Scientist: The target is CutA, a bacterial divalent-cation tolerance protein, with this sequence: MTVEPEILVLSTTPTRAEAERLGRLLVDKKLVACVNIIPQITSIFLWEDSVATEEEVLLLMKSTMGRFDDIEKLIKEHHSYSVPEIIATPILKGSREYLSWIHEVTSRTS

The starting binder is an antibody Fv, numbered sequentially along each chain: VH: QVQLVQSGAEVRKPGASVKVSCKASGDSISFSLISWVRQAPGQGLEWMGSIIPVLGETAYAQKFQGRVTITADESTSTAYMELSSLRSEDTAIYYCARGTRWLWAFPSWGKGTLVTVSS VL: DIQMTQSPSTLSASIGDRVTITCRASEGIKNWFAWYQQKPGKAPKLLIYKASKLQSGAPSRFSGSGSGTDFTLTISSLQPDDFATYYCQQDYTNPLTFGGGTKLEIK

The predicted pose of the binder on its target:
Amino acid sequence: MTVEPEILVLSTTPTRAEAERLGRLLVDKKLVACVNIIPQITSIFLWEDSVATEEEVLLLMKSTMGRFDDIEKLIKEHHSYSVPEIIATPILKGSREYLSWIHEVTSRTS
Amino acid sequence: QVQLVQSGAEVRKPGASVKVSCKASGDSISFSLISWVRQAPGQGLEWMGSIIPVLGETAYAQKFQGRVTITADESTSTAYMELSSLRSEDTAIYYCARGTRWLWAFPSWGKGTLVTVSS
Amino acid sequence: DIQMTQSPSTLSASIGDRVTITCRASEGIKNWFAWYQQKPGKAPKLLIYKASKLQSGAPSRFSGSGSGTDFTLTISSLQPDDFATYYCQQDYTNPLTFGGGTKLEIK
Repeated sequence: MTVEPEILVLSTTPTRAEAERLGRLLVDKKLVACVNIIPQITSIFLWEDSVATEEEVLLLMKSTMGRFDDIEKLIKEHHSYSVPEIIATPILKGSREYLSWIHEVTSRTS
Repeated sequence: QVQLVQSGAEVRKPGASVKVSCKASGDSISFSLISWVRQAPGQGLEWMGSIIPVLGETAYAQKFQGRVTITADESTSTAYMELSSLRSEDTAIYYCARGTRWLWAFPSWGKGTLVTVSS
Repeated sequence: DIQMTQSPSTLSASIGDRVTITCRASEGIKNWFAWYQQKPGKAPKLLIYKASKLQSGAPSRFSGSGSGTDFTLTISSLQPDDFATYYCQQDYTNPLTFGGGTKLEIK
């Protein structure tokens, strides 16, 4: 039916190989329509009262709100970290054709 | 199943205004396209306008421009249509209908609100 | 505005018949097109969206085809529940517009 919002989901991995493996699996299971992989990011964060710096890989996933729990489950099952970064934001606006495509790919087939 | 619940029938005199409500039970309308479609007795369907609540974006059919105002309250999941300067020709069933930001066809419809304009 | 012209305006048919209803747009609308069924005293019910996609809960005997300007609704084997008025709609551009309707009656 309608009418789950389209979402952009972000996650990070320690390596490009892991990001590519997760991305392929997510698309294959139709949990996301698309994964963009940004192969090198610098993550700066507070850890145990110190600033830490890590090199990571960023995944940008296009999906729908109703798929978020399944995306989270799959990432947690296959991620090397015990508490991986998995956050989402609504896609506030997009072209009709692109939003329609996200829904068509990620629609649950009975 | 999500339902669109509309306010009750209205009787008005020419020149008055009417405001019809449409509440989505158990679901948010923020990212939906909410449209208003009317049907005069024995006639076809006529789109009046729409809103996408999260964006505050409205569109109106030219025929109704200046007389119709479509609003939404996201906190109560309720859309409203107000039609002013009523004429006898405005006697119709007014439906709210729900689509998406990409599908402007309507998988969900309210049951309709009869508005009767008579002297 | 895009005018949607349905034909025929009235169609008589028997249970079991294959029925087709057509709709023509006054300009190209790609596949941004829908079919609705309406029974007296009831709201319209979406049958087909994106020209050919069957809406959840609609019977599989309904199918839609076409793109551009010419669109067809087909009922493969007419059932008693199918006697109703059918409307087409373009959702390509504002203002959204509907066809004039096709009333499907018992022969």

Where does it sit?

Colleague: On the target's N-terminal residues, M1 to E6, the stretch from P90 to K93, and a helix carrying R96 to E104. The structures and effects on binding are all computed, so treat them as a model's reasonable guesses rather than measurements.

Scientist: Sort heavy-chain L55->M into one of three bins: stronger binder, weaker binder or no change.

Colleague: No real change is predicted. This CDR-H2 leucine rests against target L92, and methionine does the same while reaching K93. Either hydrophobic side chain seems adequate, and the starting sequence remains the working design.

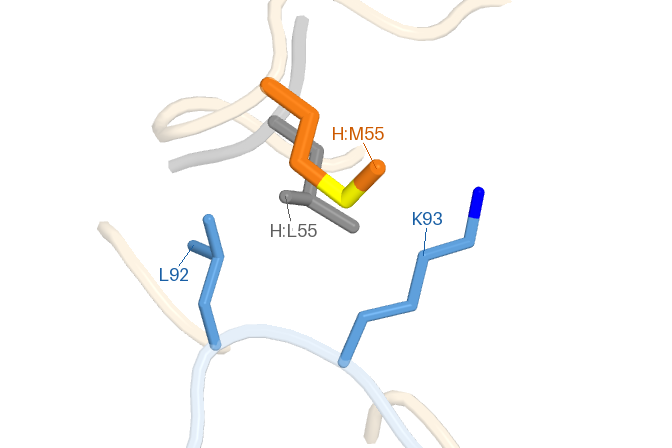
Heavy-chain L55->M beside target L92 and K93, with the old side chain gray, the new one orange and target residues blue. Dashes in these pictures mark polar contacts in a single prediction; a bond that most other predictions lack is treated as absent in the text.

Scientist: Does light-chain Y92->D make this a better binder?

Colleague: Yes, in the prediction, and it becomes the working design. The CDR-L3 tyrosine hydrogen-bonds through its backbone to target R96, whereas aspartate only grazes that residue. Elsewhere, light-chain Q55 gains a hydrogen bond to the backbone of target M1. Negative charge near the arginine may help, but the contacts don't clearly explain the gain.

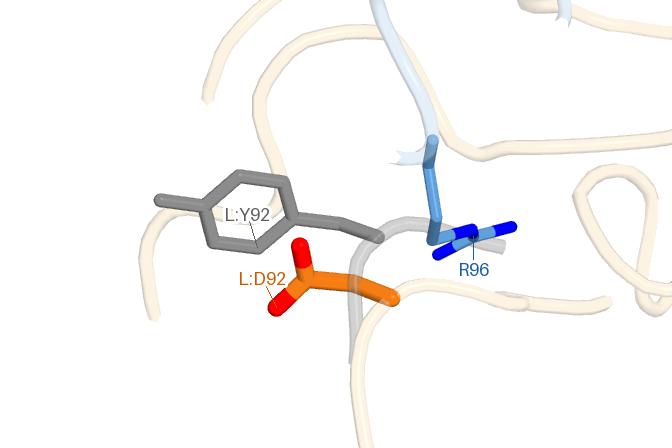
Light-chain Y92->D beside target R96.

Scientist: Would heavy-chain R98->K + light-chain D91->E help or hurt the interaction?

Colleague: The model says hurt. Heavy-chain R98 touches target V3, and lysine lets go. The light-chain glutamate keeps aspartate's salt bridge and backbone hydrogen bond to target R96. Both substitutions preserve charge, so shape probably matters, but this mutant can't apportion the blame.

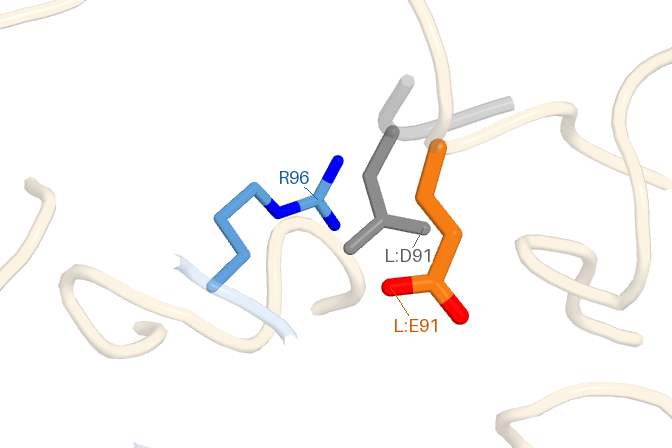
Light-chain D91->E, one of the paired substitutions, beside target R96.

Scientist: Assess whether heavy-chain R101->W damages binding.

Colleague: It does; predicted binding suffers. This CDR-H3 arginine forms a salt bridge with target E6 and hydrogen-bonds to the backbone of I91 and L92. Tryptophan merely lies against target L92, and heavy-chain L55 loses its contact there. A ring apparently can't replace a charged group that donates hydrogen bonds in several directions.

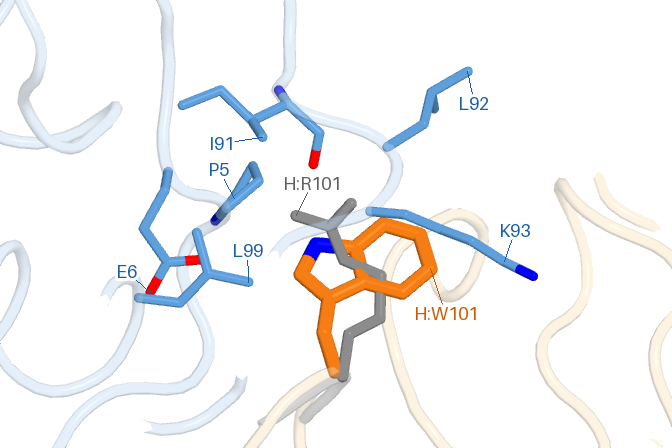
Heavy-chain R101->W among target P5, E6, I91, L92, K93 and L99.

Scientist: Tell me whether light-chain D91->H leaves binding better or worse than the working design's.

Colleague: Far worse, as modelled. Aspartate pairs with target R96, and histidine removes the negative charge while adding bulk. That is a plausible cause, though the mutant can't be placed reliably enough to read its contacts.

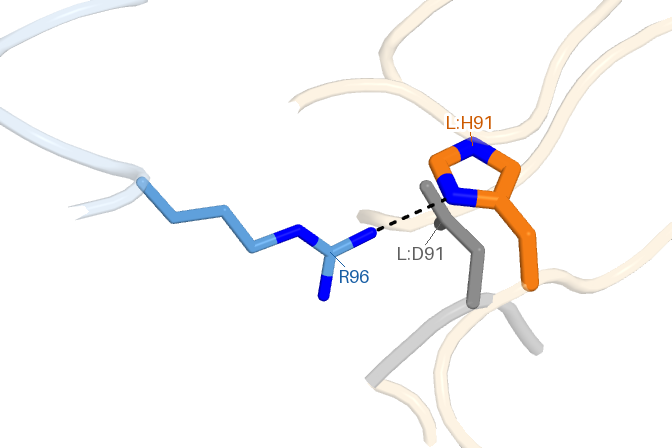
Light-chain D91->H with target R96.

Scientist: Stronger, weaker or unchanged with heavy-chain F31->L + light-chain Q55->D?

Colleague: About unchanged in the prediction, so the working design stays. In CDR-H1, phenylalanine covers target P5, P90 and L92, while leucine retains just the prolines. The light-chain aspartate keeps glutamine's hydrogen bond to the backbone of target M1. At least in this pairing, a smaller hydrophobic side chain seems sufficient for the prolines.

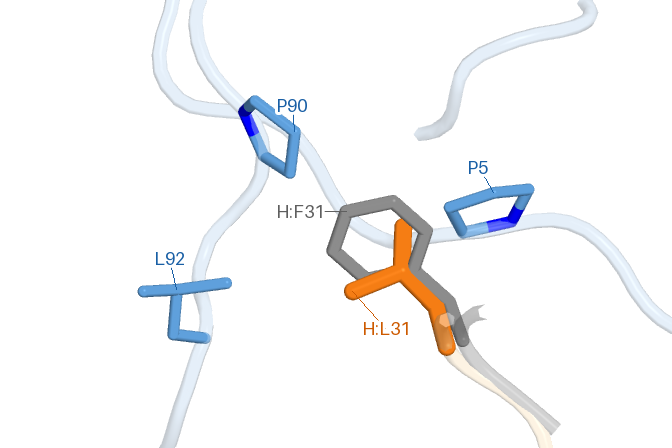
Heavy-chain F31->L near target P5, P90 and L92.

Scientist: Does heavy-chain W102->S + L103->M improve the binder?

Colleague: No, it's predicted to be worse. The CDR-H3 tryptophan spans target M1, R96, L99, S100 and H103 and hydrogen-bonds to E6. Serine keeps the backbone bond to R96 but touches only R96 and L99. Methionine retains leucine's contact with target M1 and picks up S100 and H103. I suspect it can't make up for the broad ring, though the substitutions aren't separated.

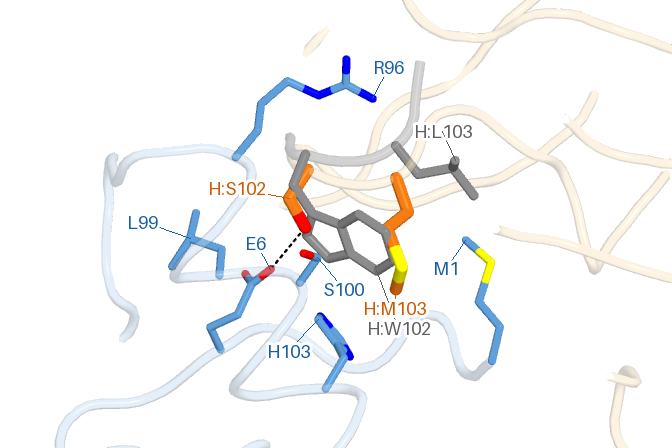
Heavy-chain W102->S + L103->M amid target M1, E6, R96, L99, S100 and H103.

Scientist: Would heavy-chain P107->Y help or hurt?

Colleague: It's expected to help, and it joins the working design. This CDR-H3 proline scarcely reaches target M1 and V3, while tyrosine settles against both. Covering those hydrophobic side chains seems to outweigh the hydrogen bonds lost from heavy-chain W102 to target E6 and from light-chain Q55 to target M1.

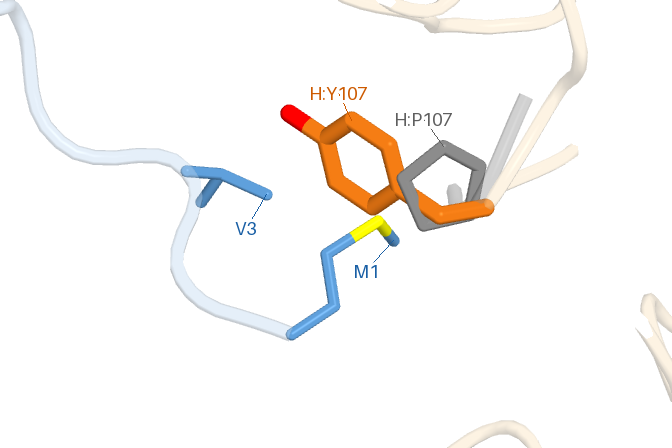
Heavy-chain P107->Y beside target M1 and V3.

Scientist: Is heavy-chain T100->E damaging?

Colleague: Yes, computed binding weakens. Threonine and glutamate both touch target V3 from CDR-H3, but valine offers a charge nothing to pair with, which may be the cost. Light-chain W32 also loses contact with target E97.

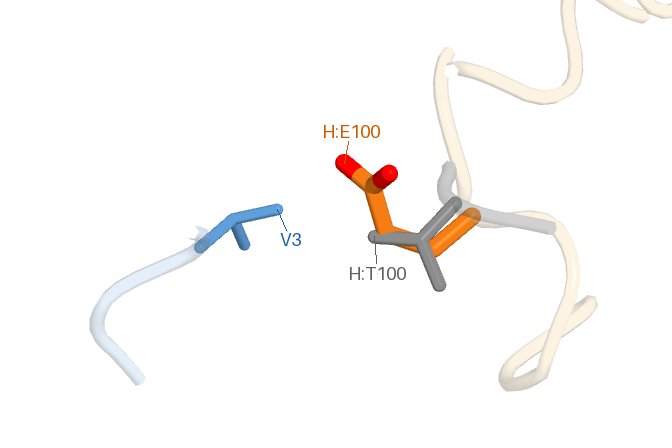
Heavy-chain T100->E beside target V3.

Scientist: Does light-chain Y49->D leave binding better or worse?

Colleague: Worse, by the prediction. This framework tyrosine leans on target M1. Aspartate makes no lasting contact, and heavy-chain W102 loses M1 too. A short, charged side chain is probably a poor neighbor for methionine.

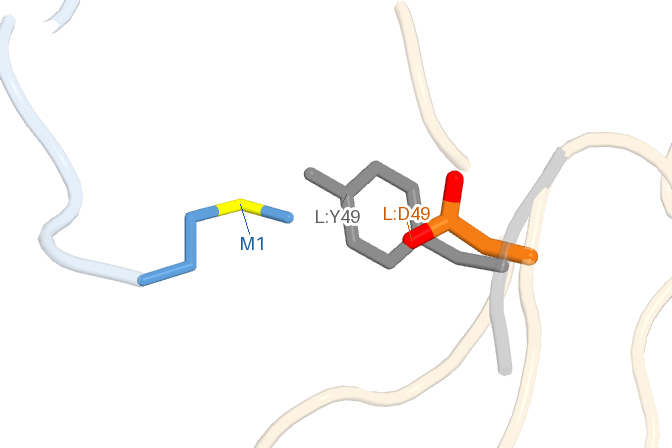
Light-chain Y49->D near target M1.

Scientist: Which bin takes heavy-chain Y107->S?

Colleague: Weaker predicted binder. Serine only brushes target M1 and V3, much as the original proline does. That supports the idea that tyrosine helps by filling the space beside them.

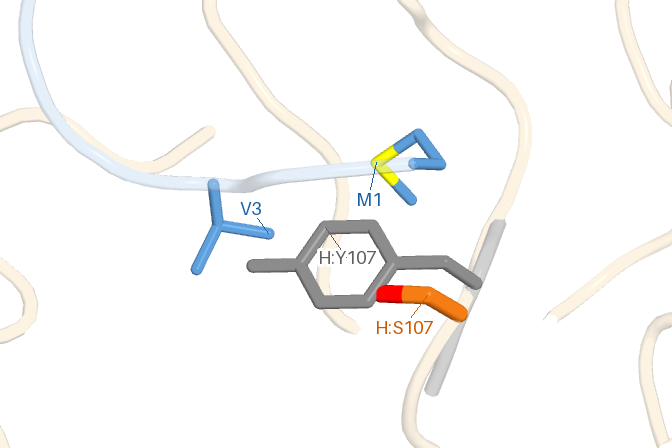
Heavy-chain Y107->S near target M1 and V3.

Scientist: Does light-chain Y49->H make a better binder?

Colleague: No, the model favors the working design. Histidine keeps a ring, but a smaller, more polar one that hardly meets target M1. Aromatic character alone doesn't appear to replace tyrosine's contact.

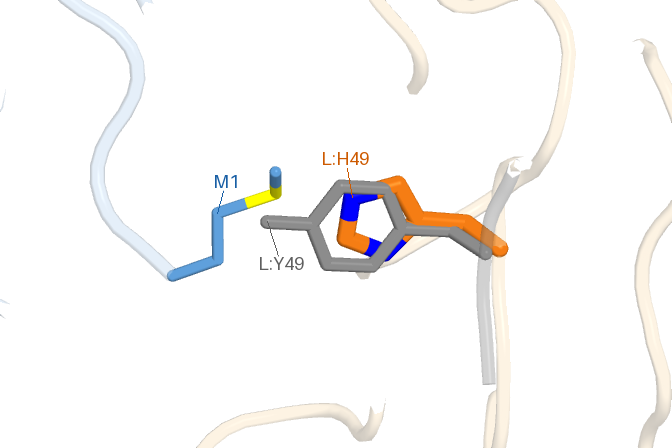
Light-chain Y49->H near target M1.

Scientist: Would heavy-chain W104->Q help or hurt?

Colleague: Hurt, and the predicted loss is large. This CDR-H3 tryptophan lies against target R96, where an aromatic face suits arginine's flat, charged tip. Glutamine all but loses that contact. Heavy-chain V54 and L55 also leave target L92, and heavy-chain W102 leaves target M1, so the ring may brace the wider interface.

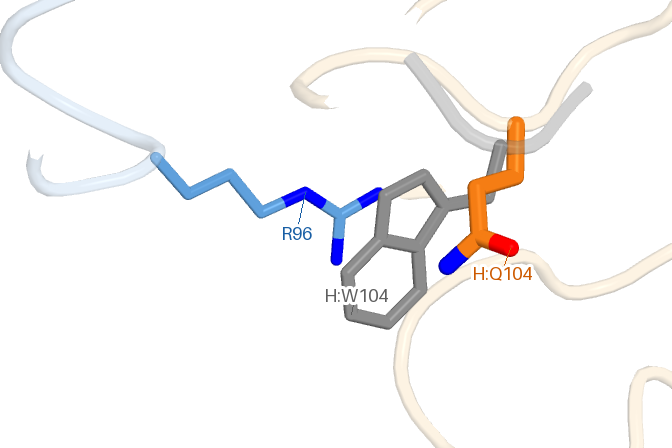
Heavy-chain W104->Q beside target R96.

Scientist: Assess whether light-chain D91->E alone damages binding.

Colleague: It does in the model. The salt bridge and backbone hydrogen bond to target R96 both survive, so the contacts don't explain it. Perhaps the longer side chain fits less comfortably. This suggests it also contributes to the earlier loss alongside heavy-chain R98->K.

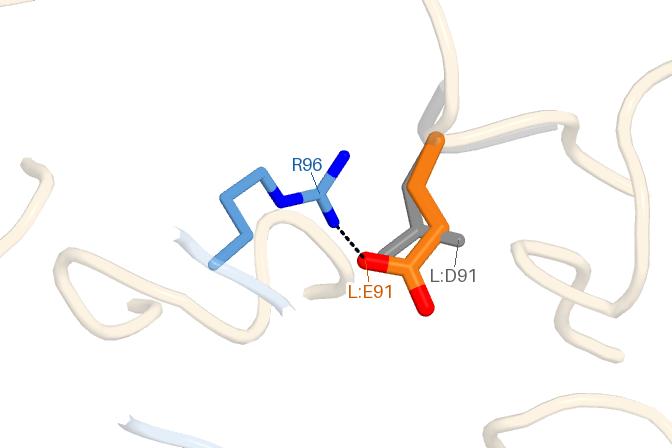
Light-chain D91->E on its own, beside target R96.

Scientist: Is heavy-chain Y107->M better or worse than the working design?

Colleague: Predicted to be worse. Methionine still contacts target M1 and V3, so reaching them isn't enough. Taken with proline and serine, this hints that tyrosine's broad, rigid ring is what suits the spot.

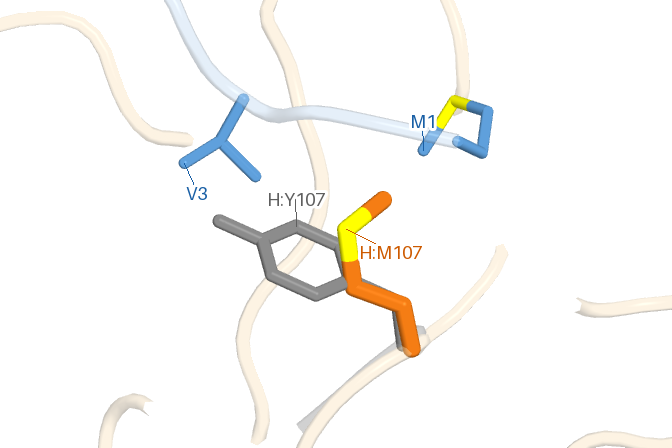
Heavy-chain Y107->M beside target M1 and V3.

Scientist: How would you sort heavy-chain R101->G + light-chain W32->H?

Colleague: As a much weaker binder in the prediction. Glycine removes the side chain that bonds to target E6, I91 and L92, and histidine shrinks the CDR-L1 ring that covers target R96 and E97. The mutant has no dependable placement, and either substitution or both could be responsible.

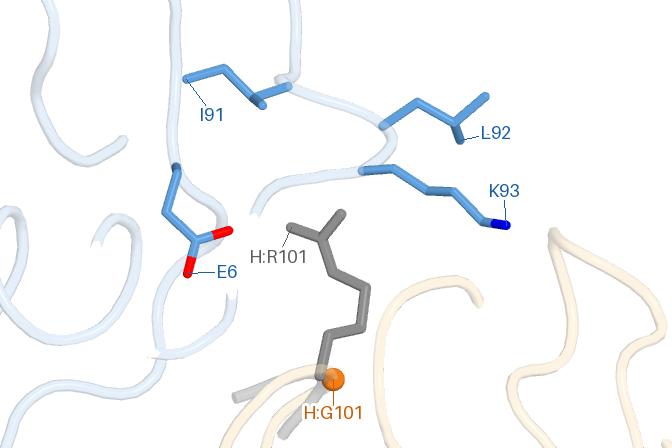
Heavy-chain R101->G laid onto the working design's pose, with target E6, I91, L92 and K93.

Scientist: Does heavy-chain L103->W improve things?

Colleague: No, modelled binding is far worse. Leucine touches target M1, and tryptophan adds V3. But heavy-chain Y107 loses target M1, and light-chain W32 loses target E97. The bulky ring may be crowding out a better-placed neighbor.

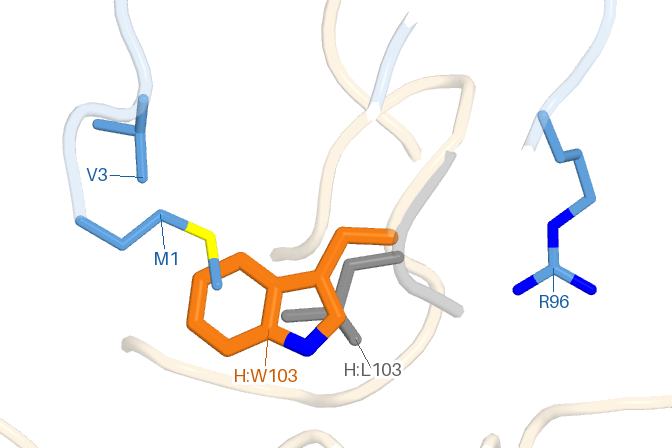
Heavy-chain L103->W with target M1, V3 and R96.

Scientist: Would light-chain Y49->W + N94->D help or hurt?

Colleague: Help, according to the prediction, and this becomes the working design. Tryptophan keeps tyrosine's contact with target M1, while neither asparagine nor aspartate at the CDR-L3 position holds a contact. Heavy-chain W102 regains its hydrogen bond to target E6, but weaker mutants show that too. A larger ring beside methionine would fit the losses with aspartate and histidine, yet neither substitution can be credited alone.

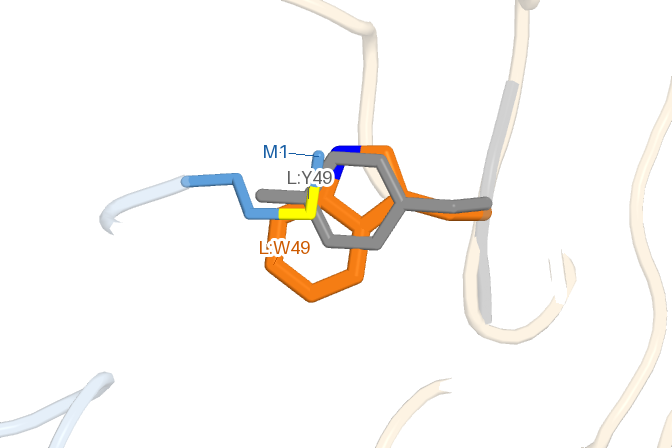
Light-chain Y49->W beside target M1.

Scientist: Which design is best overall?

Colleague: That last one, with heavy-chain P107->Y and light-chain Y49->W + Y92->D + N94->D. It is predicted to bind far better than the start, with moderate confidence in the interface. Its sequence is: VH: QVQLVQSGAEVRKPGASVKVSCKASGDSISFSLISWVRQAPGQGLEWMGSIIPVLGETAYAQKFQGRVTITADESTSTAYMELSSLRSEDTAIYYCARGTRWLWAFYSWGKGTLVTVSS VL: DIQMTQSPSTLSASIGDRVTITCRASEGIKNWFAWYQQKPGKAPKLLIWKASKLQSGAPSRFSGSGSGTDFTLTISSLQPDDFATYYCQQDDTDPLTFGGGTKLEIK

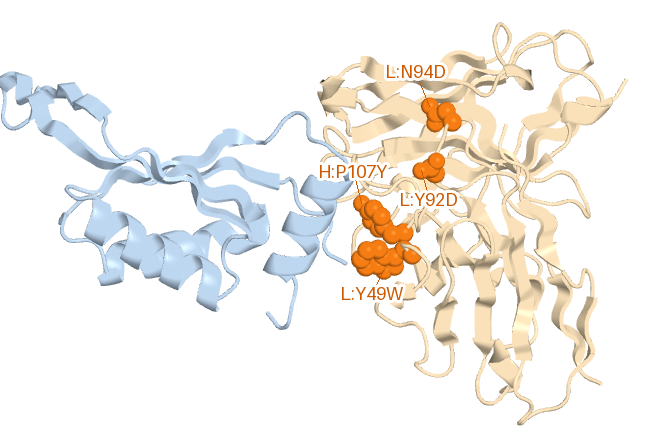
The final complex, with the target pale blue, the binder pale orange and side chains that differ from the start as orange spheres.

Scientist: So what does this target want from a binder?

Colleague: Around target R96, the predictions favor aspartate at light-chain 91 and tryptophan at heavy-chain 104, with aspartate preferred to tyrosine at light-chain 92. They favor arginine at heavy-chain 101 for target E6 and the nearby backbone. The tryptophans at heavy-chain 102 and light-chain 32 look worth keeping against the helix, although each is changed only as part of a pair.

For the target's hydrophobic N-terminus, they favor large rings: tyrosine at heavy-chain 107 over M1 and V3, and tyrosine or tryptophan at light-chain 49 over M1. Heavy-chain 31 and 55 appear to tolerate similar hydrophobic side chains.

They argue against shrinking those rings, putting an acid at heavy-chain 100 or light-chain 49, forcing tryptophan into heavy-chain 103, or replacing light-chain D91, even with glutamate.